Target, an AprI/Inh family metalloprotease inhibitor from Alphaproteobacteria: MKRLVLAFLAIATPAMAADKLAPPSKVQTMWGDVAVMNAKDEDPCSVTLFDDKVPGGYRITQYDGCDKAYPVMAKVKAWRVYTDGQMSFADSKGKDLIRFKGKEYHYFAIKKVDGIAKIYSAQEVAE

Starting binder, a nanobody: QVQLQESGGGLVQAGGSLRLSCAASGSISRIFGAGWYRQAPGKEREFVAGIWRSGKTKYADSVKGRFTISRDNAKNTVYLQMNSLKPEDTAVYYCAVLAFVDADPSSGRQRLVKYWGQGTQVTVSS

The two are predicted to dock like this:
Amino acid sequence: MKRLVLAFLAIATPAMAADKLAPPSKVQTMWGDVAVMNAKDEDPCSVTLFDDKVPGGYRITQYDGCDKAYPVMAKVKAWRVYTDGQMSFADSKGKDLIRFKGKEYHYFAIKKVDGIAKIYSAQEVAE
Amino acid sequence: QVQLQESGGGLVQAGGSLRLSCAASGSISRIFGAGWYRQAPGKEREFVAGIWRSGKTKYADSVKGRFTISRDNAKNTVYLQMNSLKPEDTAVYYCAVLAFVDADPSSGRQRLVKYWGQGTQVTVSS
């Protein structure tokens, strides 16, 4: 019956797979120093992404003025990596505040928050 | 903005030591990350060592235990101490830095820019 085909519009099922956190071994390949920047590669602020666990994900330390440059950073208490390779900054409850996609040295905001457009890893220079 | 001046290369016998220096014209506290790369004739440039703002370091497997990267914030300088040198360490060594620089002094806006040194020759004789 064609009404059972509309039941396959239980469209919600695919979305649940996108929320799985990556294993710690993936986090250990990604931790380090990054710059948070706007779309013009201006107004950078530095953060360190660590691989030890905290409420909401993994520990993140911000340096001078990051929350003044980008107000959302005042709410950021953790960072996370998902199994699809996306990264997020989150609050202490694990709620994503901003989410990024990309690889290696460059991650781009999926939706800009407070003008944050990208994360740039220092790993290019250090590796 | 940021200008890099490399020094410390030269000719040394196997088993010897050299210390490479990379002096930045800006404040080293504004250097986000710094590294050393090398390129031997006929080969691709390869990563040697890196140091991040946090103090984290990383080394290529071929140099681990023999080379030490460090920085001196007071002198805006990044160093590569190379001990127990081998003929296969012969290459041109390049400093690279990633630094925050002023894009607009009147606004205080900054940009993140990558700079390369011109290279310094290291030759290790057997």
């Amino acid at each position: 019956m064609k009404r059972l085909v509309l039941a396959f519009l239980a469209i919600a099922t695919p979305a649940m797979a996108a929320d799985k956190l990556a294993p710690p071994s993936k986090v250990q390949t990604m931790w380090g120093d990054v710059a948070v920047m706007n779309a013009k590669d201006e107004d950078p602020c530095s953060v360190t992404l660590f691989d030890d666990k905290v409420p909401g994900g993994y520990r993140i330390t911000q340096y001078d003025g990051c929350d003044k440059a980008y107000p959302v950073m005042a709410k950021v208490k953790a960072w996370r990596v998902y199994t699809d390779g996306q990264m997020s900054f989150a609050d202490s409850k694990g709620k994503d505040l901003i989410r990024f996609k990309g690889k290696e040295y460059h991650y781009f905001a999926i939706k800009k928050v407070d003008g944050i457009a990208k994360i740039y890893s220092a790993q290019e220079v250090a590796e | 903005q940021v200008q890099l001046q490399e020094s410390g290369g030269g000719l040394v016998q196997a088993g010897g030591s050299l210390r490479l220096s990379c002096a930045a014209s800006g404040s080293i506290s504004r250097i986000f990350g710094a590294g050393w790369y090398r390129q031997a004739p006929g080969k691709e440039r390869e990563f040697v060592a890196g140091i991040w703002r946090s103090g984290k370091t990383k080394y290529a497997d071929s140099v681990k235990g023999r080379f030490t990267i460090s920085r001196d914030n007071a002198k805006n300088t990044v160093y590569l101490q190379m001990n127990s040198l081998k003929p296969e360490d012969t290459a041109v060594y390049y400093c690279a830095v990633l630094a925050f620089v002023d894009a607009d002094p009147s606004s205080g806006r900054q940009r993140l820019v990558k700079y390369w040194g011109q290279g310094t020759q290291v030759t290790v004789s057997s």

The site on the target takes in strand residues around Asp33 and Tyr120, an acidic loop containing Glu42 and Asp43, and a short helix from Ala122 to Ala126. The nanobody's CDR1 and CDR2 loops lie against the Asp33 strand and the helix. CDR3 reaches the acidic loop, while framework residues Tyr37 and Phe47 meet the helix's far end. Numbering runs sequentially along each chain, without an antibody scheme.

Every structure and outcome here is computed, not measured. Each mutant carries substitutions in the binder and is compared with the parent, the best design up to that point.

## Mutant 1

Ala34Met + Lys56Pro ranks lower than the starting design. In the parent, Ala34 grazes the target's Val125, while Lys56 rests on the target's Trp31 and hydrogen-bonds to its backbone. Proline cannot donate that bond, and methionine needs more room than alanine. The mutant has no reliable pose, so either could be responsible.

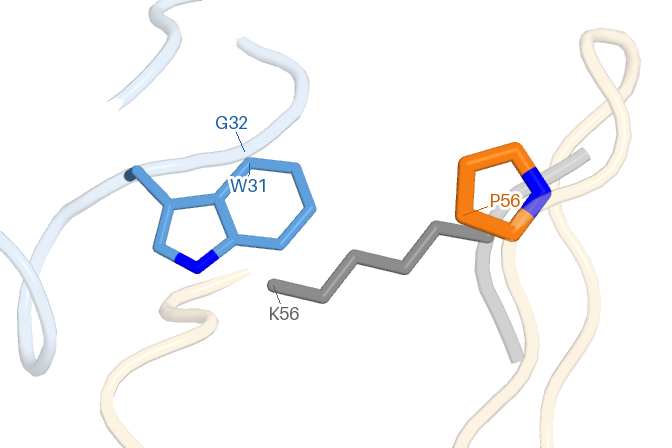
Lys56Pro, overlaid on the parent's pose near Trp31 and Gly32, with the old side chain gray, the new one orange and target residues blue. Only one of the repeated predictions is pictured each time, with dashes for its possible hydrogen bonds; the text goes by what most predictions agree on, which may be fewer bonds.

## Mutant 2

Gly33Ala + Arg53Gly comes out ahead in the prediction and becomes the parent. Glycine at 33 only brushed the target's Val125, whereas alanine's methyl group packs against both Ala122 and Val125 on the helix. Removing Arg53 gives up a hydrogen bond to the target's Ser46, but the binder's Arg30 takes over that partner. Snugger packing and the arginine handover are both plausible contributors.

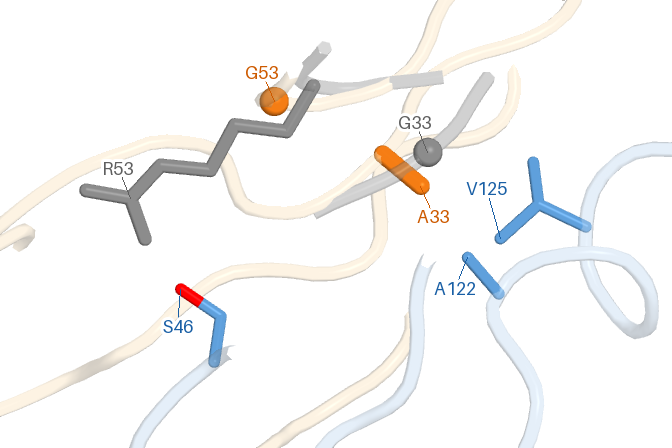
Arg53Gly and Gly33Ala with the target's Ser46, Ala122 and Val125.

## Mutant 3

With Arg30Lys + Ala34Lys, predicted affinity decreases sharply, and no dependable pose emerges. Lysine keeps Arg30's charge but has less reach and fewer hydrogen-bond donors to offer the target's Ser46. At 34, a long charged chain replaces a small residue beside the target's nonpolar Val125, which may also be costly.

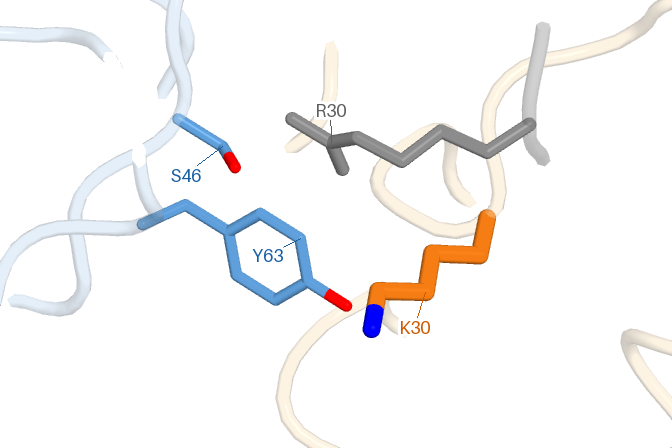
Arg30Lys, overlaid on the parent's pose near the target's Ser46 and Tyr63.

## Mutant 4

Trp52Leu + Arg111Glu ranks far worse, and the model cannot place it with confidence. The parent's Trp52 spans the target's Asp33, Ala122, Gln123 and Ala126 and hydrogen-bonds to the Ala122 backbone. Leucine has neither the flat ring nor the donor. Meanwhile, glutamate at 111 would put a negative charge beside the target's Glu42, where arginine packed before.

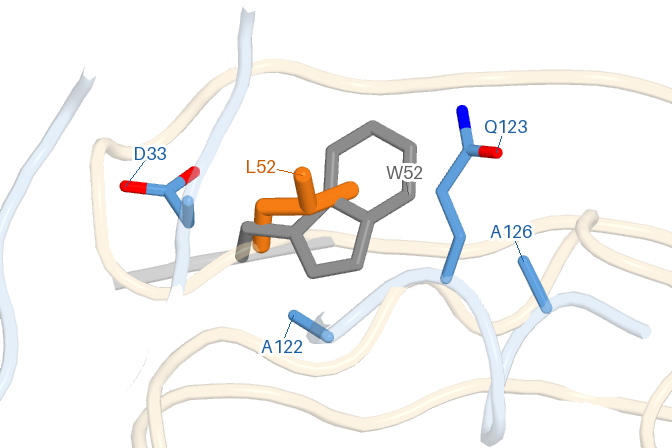
Trp52Leu, overlaid on the parent's pose among the target's Asp33, Ala122, Gln123 and Ala126.

## Mutant 5

Ser29Tyr + Trp52His ranks much higher and is the new parent. Histidine keeps tryptophan's packing on the target's Asp33, Ala122 and Ala126, trades Gln123 for Gly32, and moves its hydrogen bond from the backbone of Ala122 to that of Asp33. The binder's Phe47 and Lys58 now reach the target's Glu127, and Ala96 meets Val125 as Ala33 leaves it.

The smaller ring may let the binder settle closer to the end of the helix. Neither serine nor tyrosine at 29 makes a lasting target contact, although an indirect contribution remains possible.

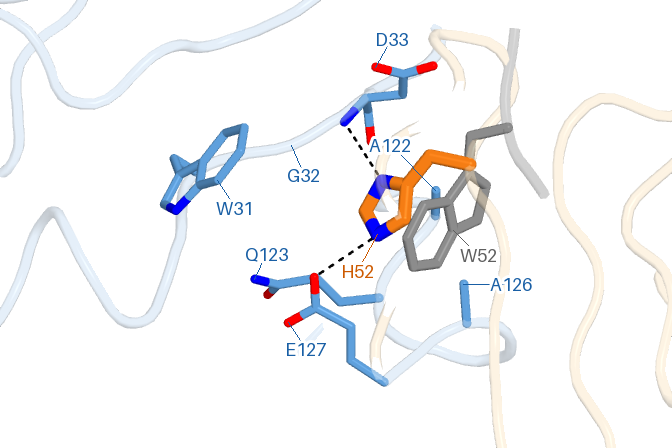
Trp52His with the target's Trp31, Gly32, Asp33, Ala122, Gln123, Ala126 and Glu127.

## Mutant 6

Gly50Lys + Gly53Arg falls far behind in the prediction, with no trustworthy pose. In the parent, Gly50 skims the target's Ala126 and the backbone of Gly53 hydrogen-bonds to the target's Asp33. The starting design accommodated Arg53, so crowding of the helix by Lys50 is the likelier problem, though arginine may fit this parent differently.

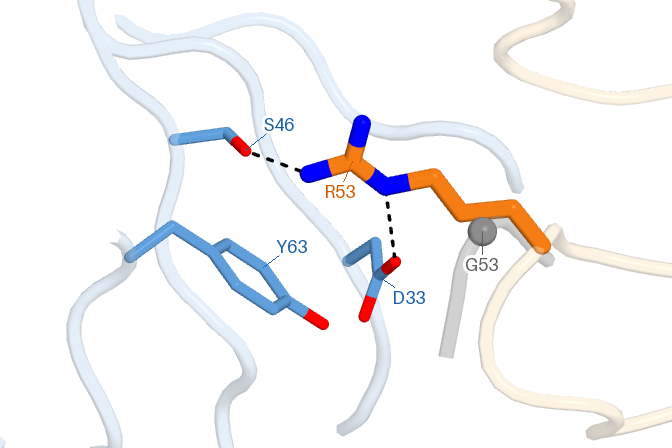
Gly53Arg with the target's Asp33, Ser46 and Tyr63.

## Mutant 7

Ala34Trp + Gly35Ser ranks much lower. Both parent residues lie at the edge of contact with the target's Val125. Tryptophan finds no stable target partner, and serine only brushes Val125 and Ala126. Some contacts appear elsewhere, but the binder loses Arg30's salt bridge to Asp64, Ala33's packing on Ala122 and Tyr37's hydrogen bond to the Glu124 backbone. The added bulk probably disturbs how CDR1 sits.

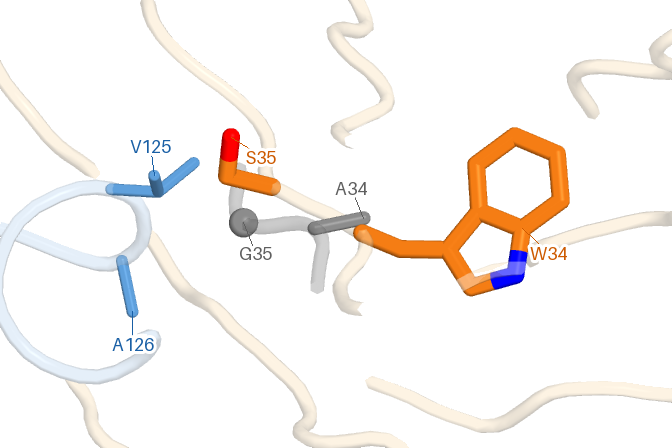
Gly35Ser and Ala34Trp beside the target's Val125 and Ala126.

## Mutant 8

Predicted affinity drops steeply with Ala33Arg + Gly50Tyr. The parent's Ala33 fits against the target's Ala122, and Gly50 lies just off Ala126. Both substitutions bring large side chains to this nonpolar helix face. A clash is plausible, but the pose is too uncertain to show one.

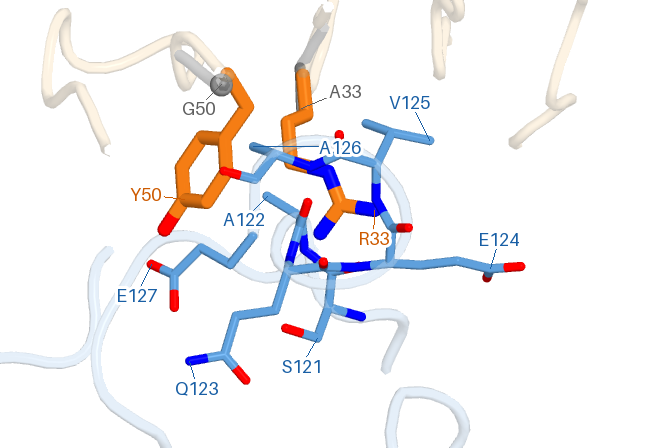
Ala33Arg and Gly50Tyr, overlaid on the parent's pose along the target's Ser121 to Glu127.

## Mutant 9

Phe32Asn + Lys56Thr ranks far lower and yields no convincing pose. The parent's Phe32 covers the target's Asp33, Val34, Ala35 and Ala122, joining strand to helix, and small, polar asparagine is unlikely to do the same. Threonine is probably too short to reproduce Lys56's packing and hydrogen bond at the target's Trp31.

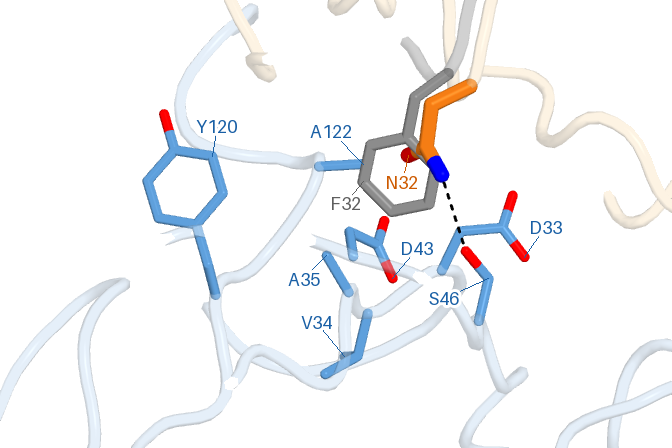
Phe32Asn amid target residues including Asp33, Val34, Ala35 and Ala122.

## Mutant 10

Ser54Asp + Arg109Lys comes out well behind in the prediction. Ser54 hydrogen-bonds to the target's Asp33 through both backbone and hydroxyl. Aspartate keeps only the backbone bond and sets one negative charge against another, a likely penalty. Lys109 retains arginine's salt bridge to the target's Asp43 but not to Glu42. The binder's Lys56 also loses its bond to Trp31.

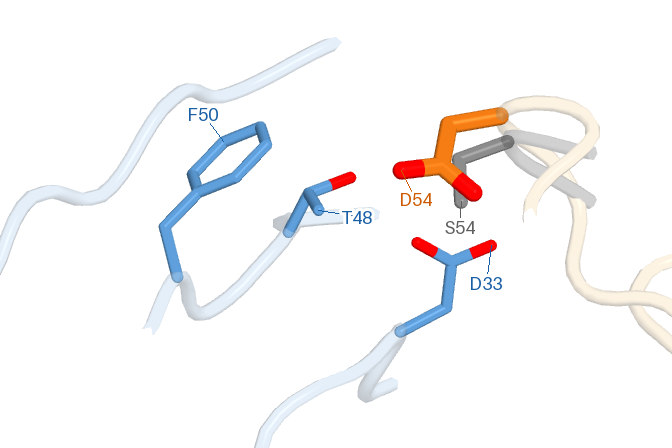
Ser54Asp with the target's Asp33, Thr48 and Phe50.

## Mutant 11

Ser54Arg + Ala96Leu ranks much worse. A positive charge might seem to suit the target's Asp33, yet Arg54 packs on Asp33 and Tyr63 without forming a salt bridge or replacing serine's hydroxyl bond. Leu96 packs on the target's Val125, as alanine already did. The binder's His52 loses its bond to the Asp33 backbone and Leu98 leaves Tyr120, suggesting that the larger residues unsettle the fit.

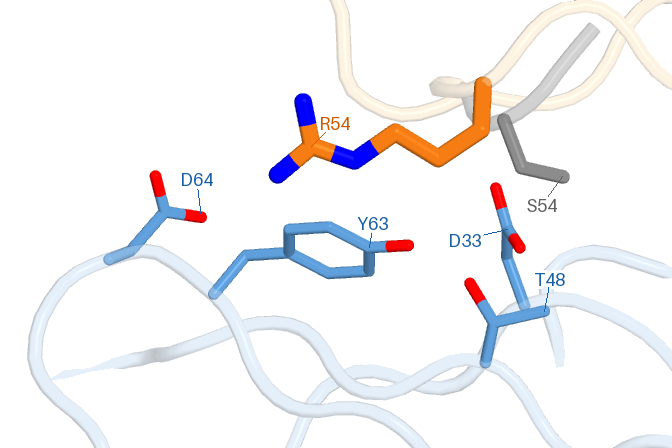
Ser54Arg with the target's Asp33, Thr48, Tyr63 and Asp64.

## Mutant 12

For Arg109His + Leu112Trp, predicted affinity decreases greatly, and the pose is unresolved. Histidine is shorter than arginine and mostly neutral, a poor substitute in the salt bridges to the target's Glu42 and Asp43. Tryptophan may also be too large for the place Leu112 occupies against the target's Met37 and Tyr120.

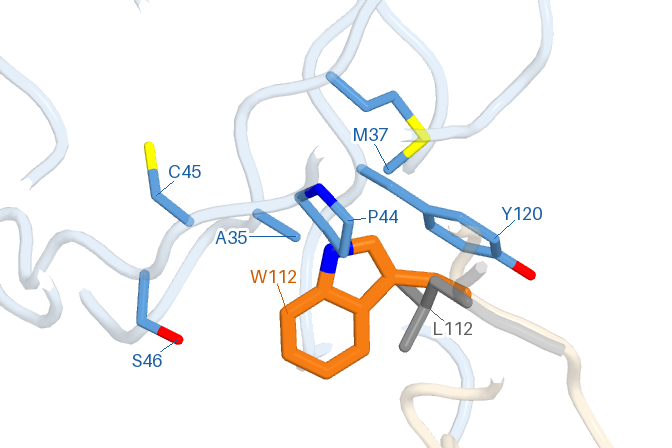
Leu112Trp, overlaid on the parent's pose near target residues including Met37, Pro44 and Tyr120.

## Mutant 13

Gly50Ser + Ser54Ala ranks far below the parent. Alanine drops Ser54's hydrogen bonds to the target's Asp33, and the binder's His52 loses its own. Ser50 makes only glancing contact with the target's Val125 and Ala126, while the binder's Tyr37 loses its bond to the Glu124 backbone and Phe47 leaves Glu127. These substitutions are small, which suggests that the fit here has little slack.

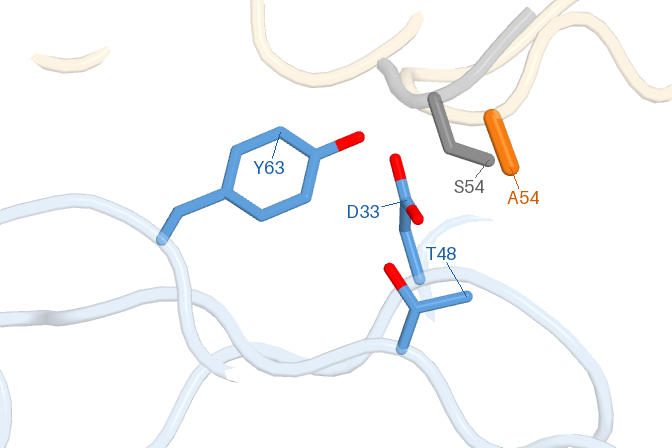
Ser54Ala with the target's Asp33, Thr48 and Tyr63.

## Mutant 14

His52Leu + Lys114Asp ends up far behind in the prediction, without a credible pose. Leucine cannot supply histidine's side-chain hydrogen bond to the target's Asp33 backbone. Aspartate would replace Lys114's salt bridge to the target's Glu124 with repulsion. As in mutant 4, leucine at 52 comes with a charge reversal, so their effects cannot be separated.

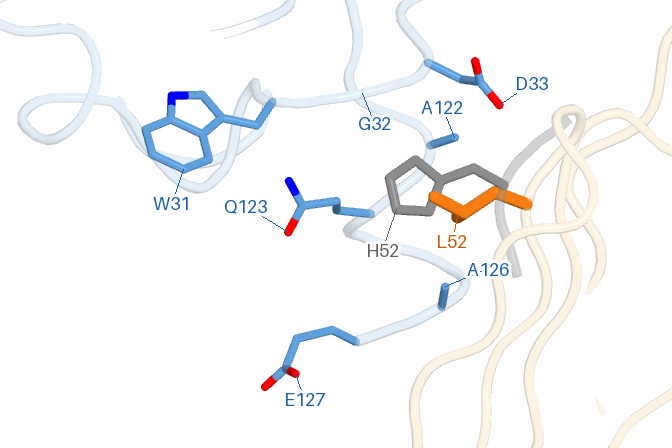
His52Leu among target residues including Gly32, Asp33, Ala122 and Ala126.

## Mutant 15

Phe32Leu + Ser54Asn ranks lower, though less drastically than the other mutants at these positions. Leucine still packs on the target's Asp33 but misses Val34, Ala35 and Ala122, which the phenyl ring reached. Asn54 keeps the backbone bond to Asp33 and touches the target's Thr48, without replacing the hydroxyl bond. Staying nonpolar at 32 and neutral at 54 may limit the damage.

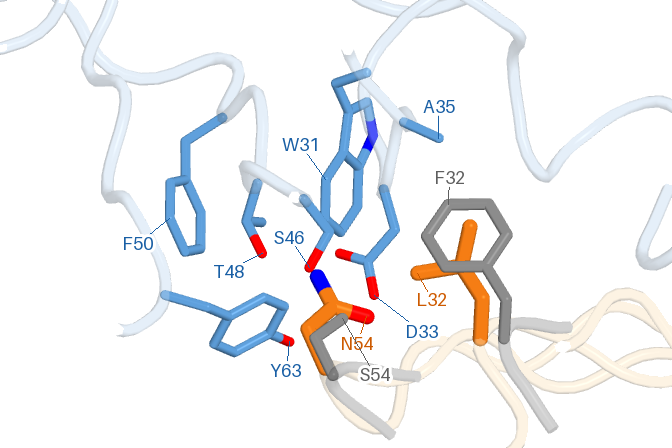
Phe32Leu and Ser54Asn with target residues including Asp33, Ala35 and Thr48.

## Mutant 16

Gly35Ile + Gly53Tyr ranks far worse. Locally, both add packing that glycine lacked: Ile35 on the target's Val125 and Ala126, and Tyr53 on Tyr63, with its backbone bond to Asp33 intact. However, the binder's Ala33 leaves Ala122, and Tyr37 loses both its packing on Val125 and its bond to the Glu124 backbone. The new bulk seems to displace more useful contacts.

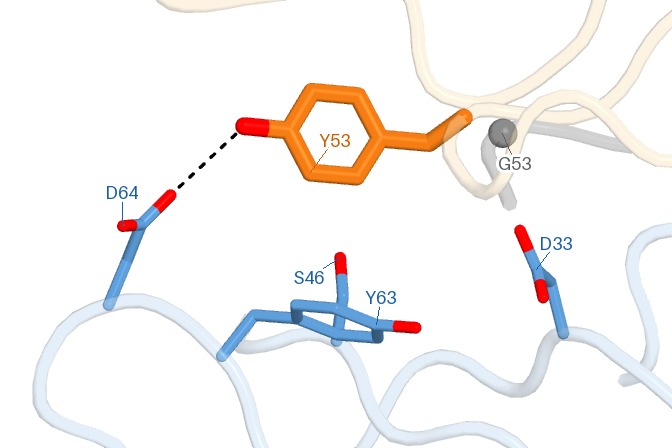
Gly53Tyr with the target's Asp33, Ser46, Tyr63 and Asp64.

## Mutant 17

Phe32Ile + Ala33Val lowers predicted affinity substantially, and the binder shifts on the target. Ile32 abandons phenylalanine's patch for the target's Pro44, while Val33 meets Tyr63 instead of Ala122. The binder's Arg30 loses its salt bridge to Asp64, and His52 its bond to the Asp33 backbone. Both new side chains are nonpolar, so their branched shapes are the more likely cause.

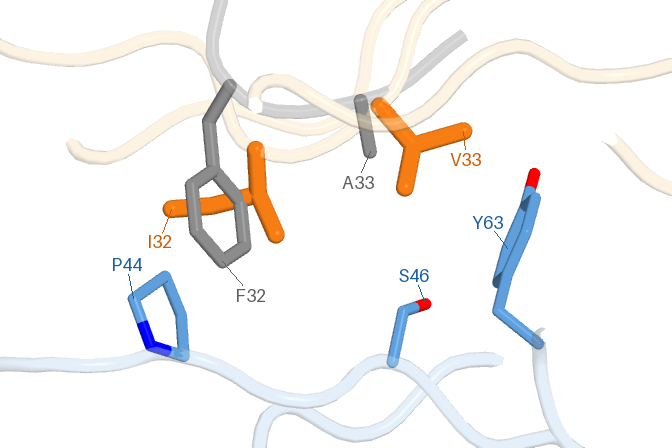
Phe32Ile and Ala33Val, with the parent overlaid on the new pose near the target's Pro44, Ser46 and Tyr63.

## What this target wants

The best design is mutant 5, which carries Ser29Tyr + Gly33Ala + Trp52His + Arg53Gly. It ranks far higher than the start and has a confidently predicted interface.

Its sequence: QVQLQESGGGLVQAGGSLRLSCAASGSIYRIFAAGWYRQAPGKEREFVAGIHGSGKTKYADSVKGRFTISRDNAKNTVYLQMNSLKPEDTAVYYCAVLAFVDADPSSGRQRLVKYWGQGTQVTVSS

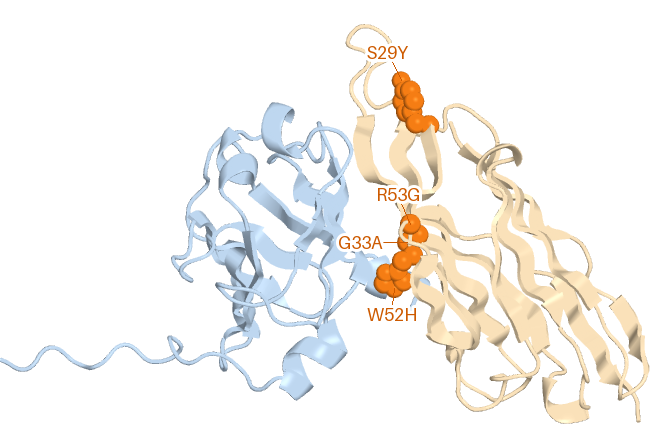
The final complex, with the target pale blue, the binder pale orange and side chains that differ from the start as orange spheres.

Substitutions came in pairs, so preferences at single positions are inferences. Around the target's Asp33, the predictions favor a compact hydrogen-bonding CDR2 of His52, Gly53 and Ser54. Beside it, they favor a broad aromatic ring at binder position 32 and the long Lys56 against the target's Trp31.

Facing the target's helix, they favor small binder residues: alanine at 33, 34 and 96, and glycine at 35 and 50. These appear to let the binder's Tyr37 and Phe47 sit close. The binder's Leu98 and Leu112 provide nonpolar packing on the target's Tyr120.

Toward the target's acidic residues, they favor long, positive side chains: Arg30 for Asp64, Arg109 and Arg111 for the Glu42 loop, and Lys114 for Glu124.

The predictions disfavor negative charges next to those acids or Asp33, loss of the hydroxyl at 54 or the rings at 32 and 52, and extra bulk against the helix, even when it makes new contacts.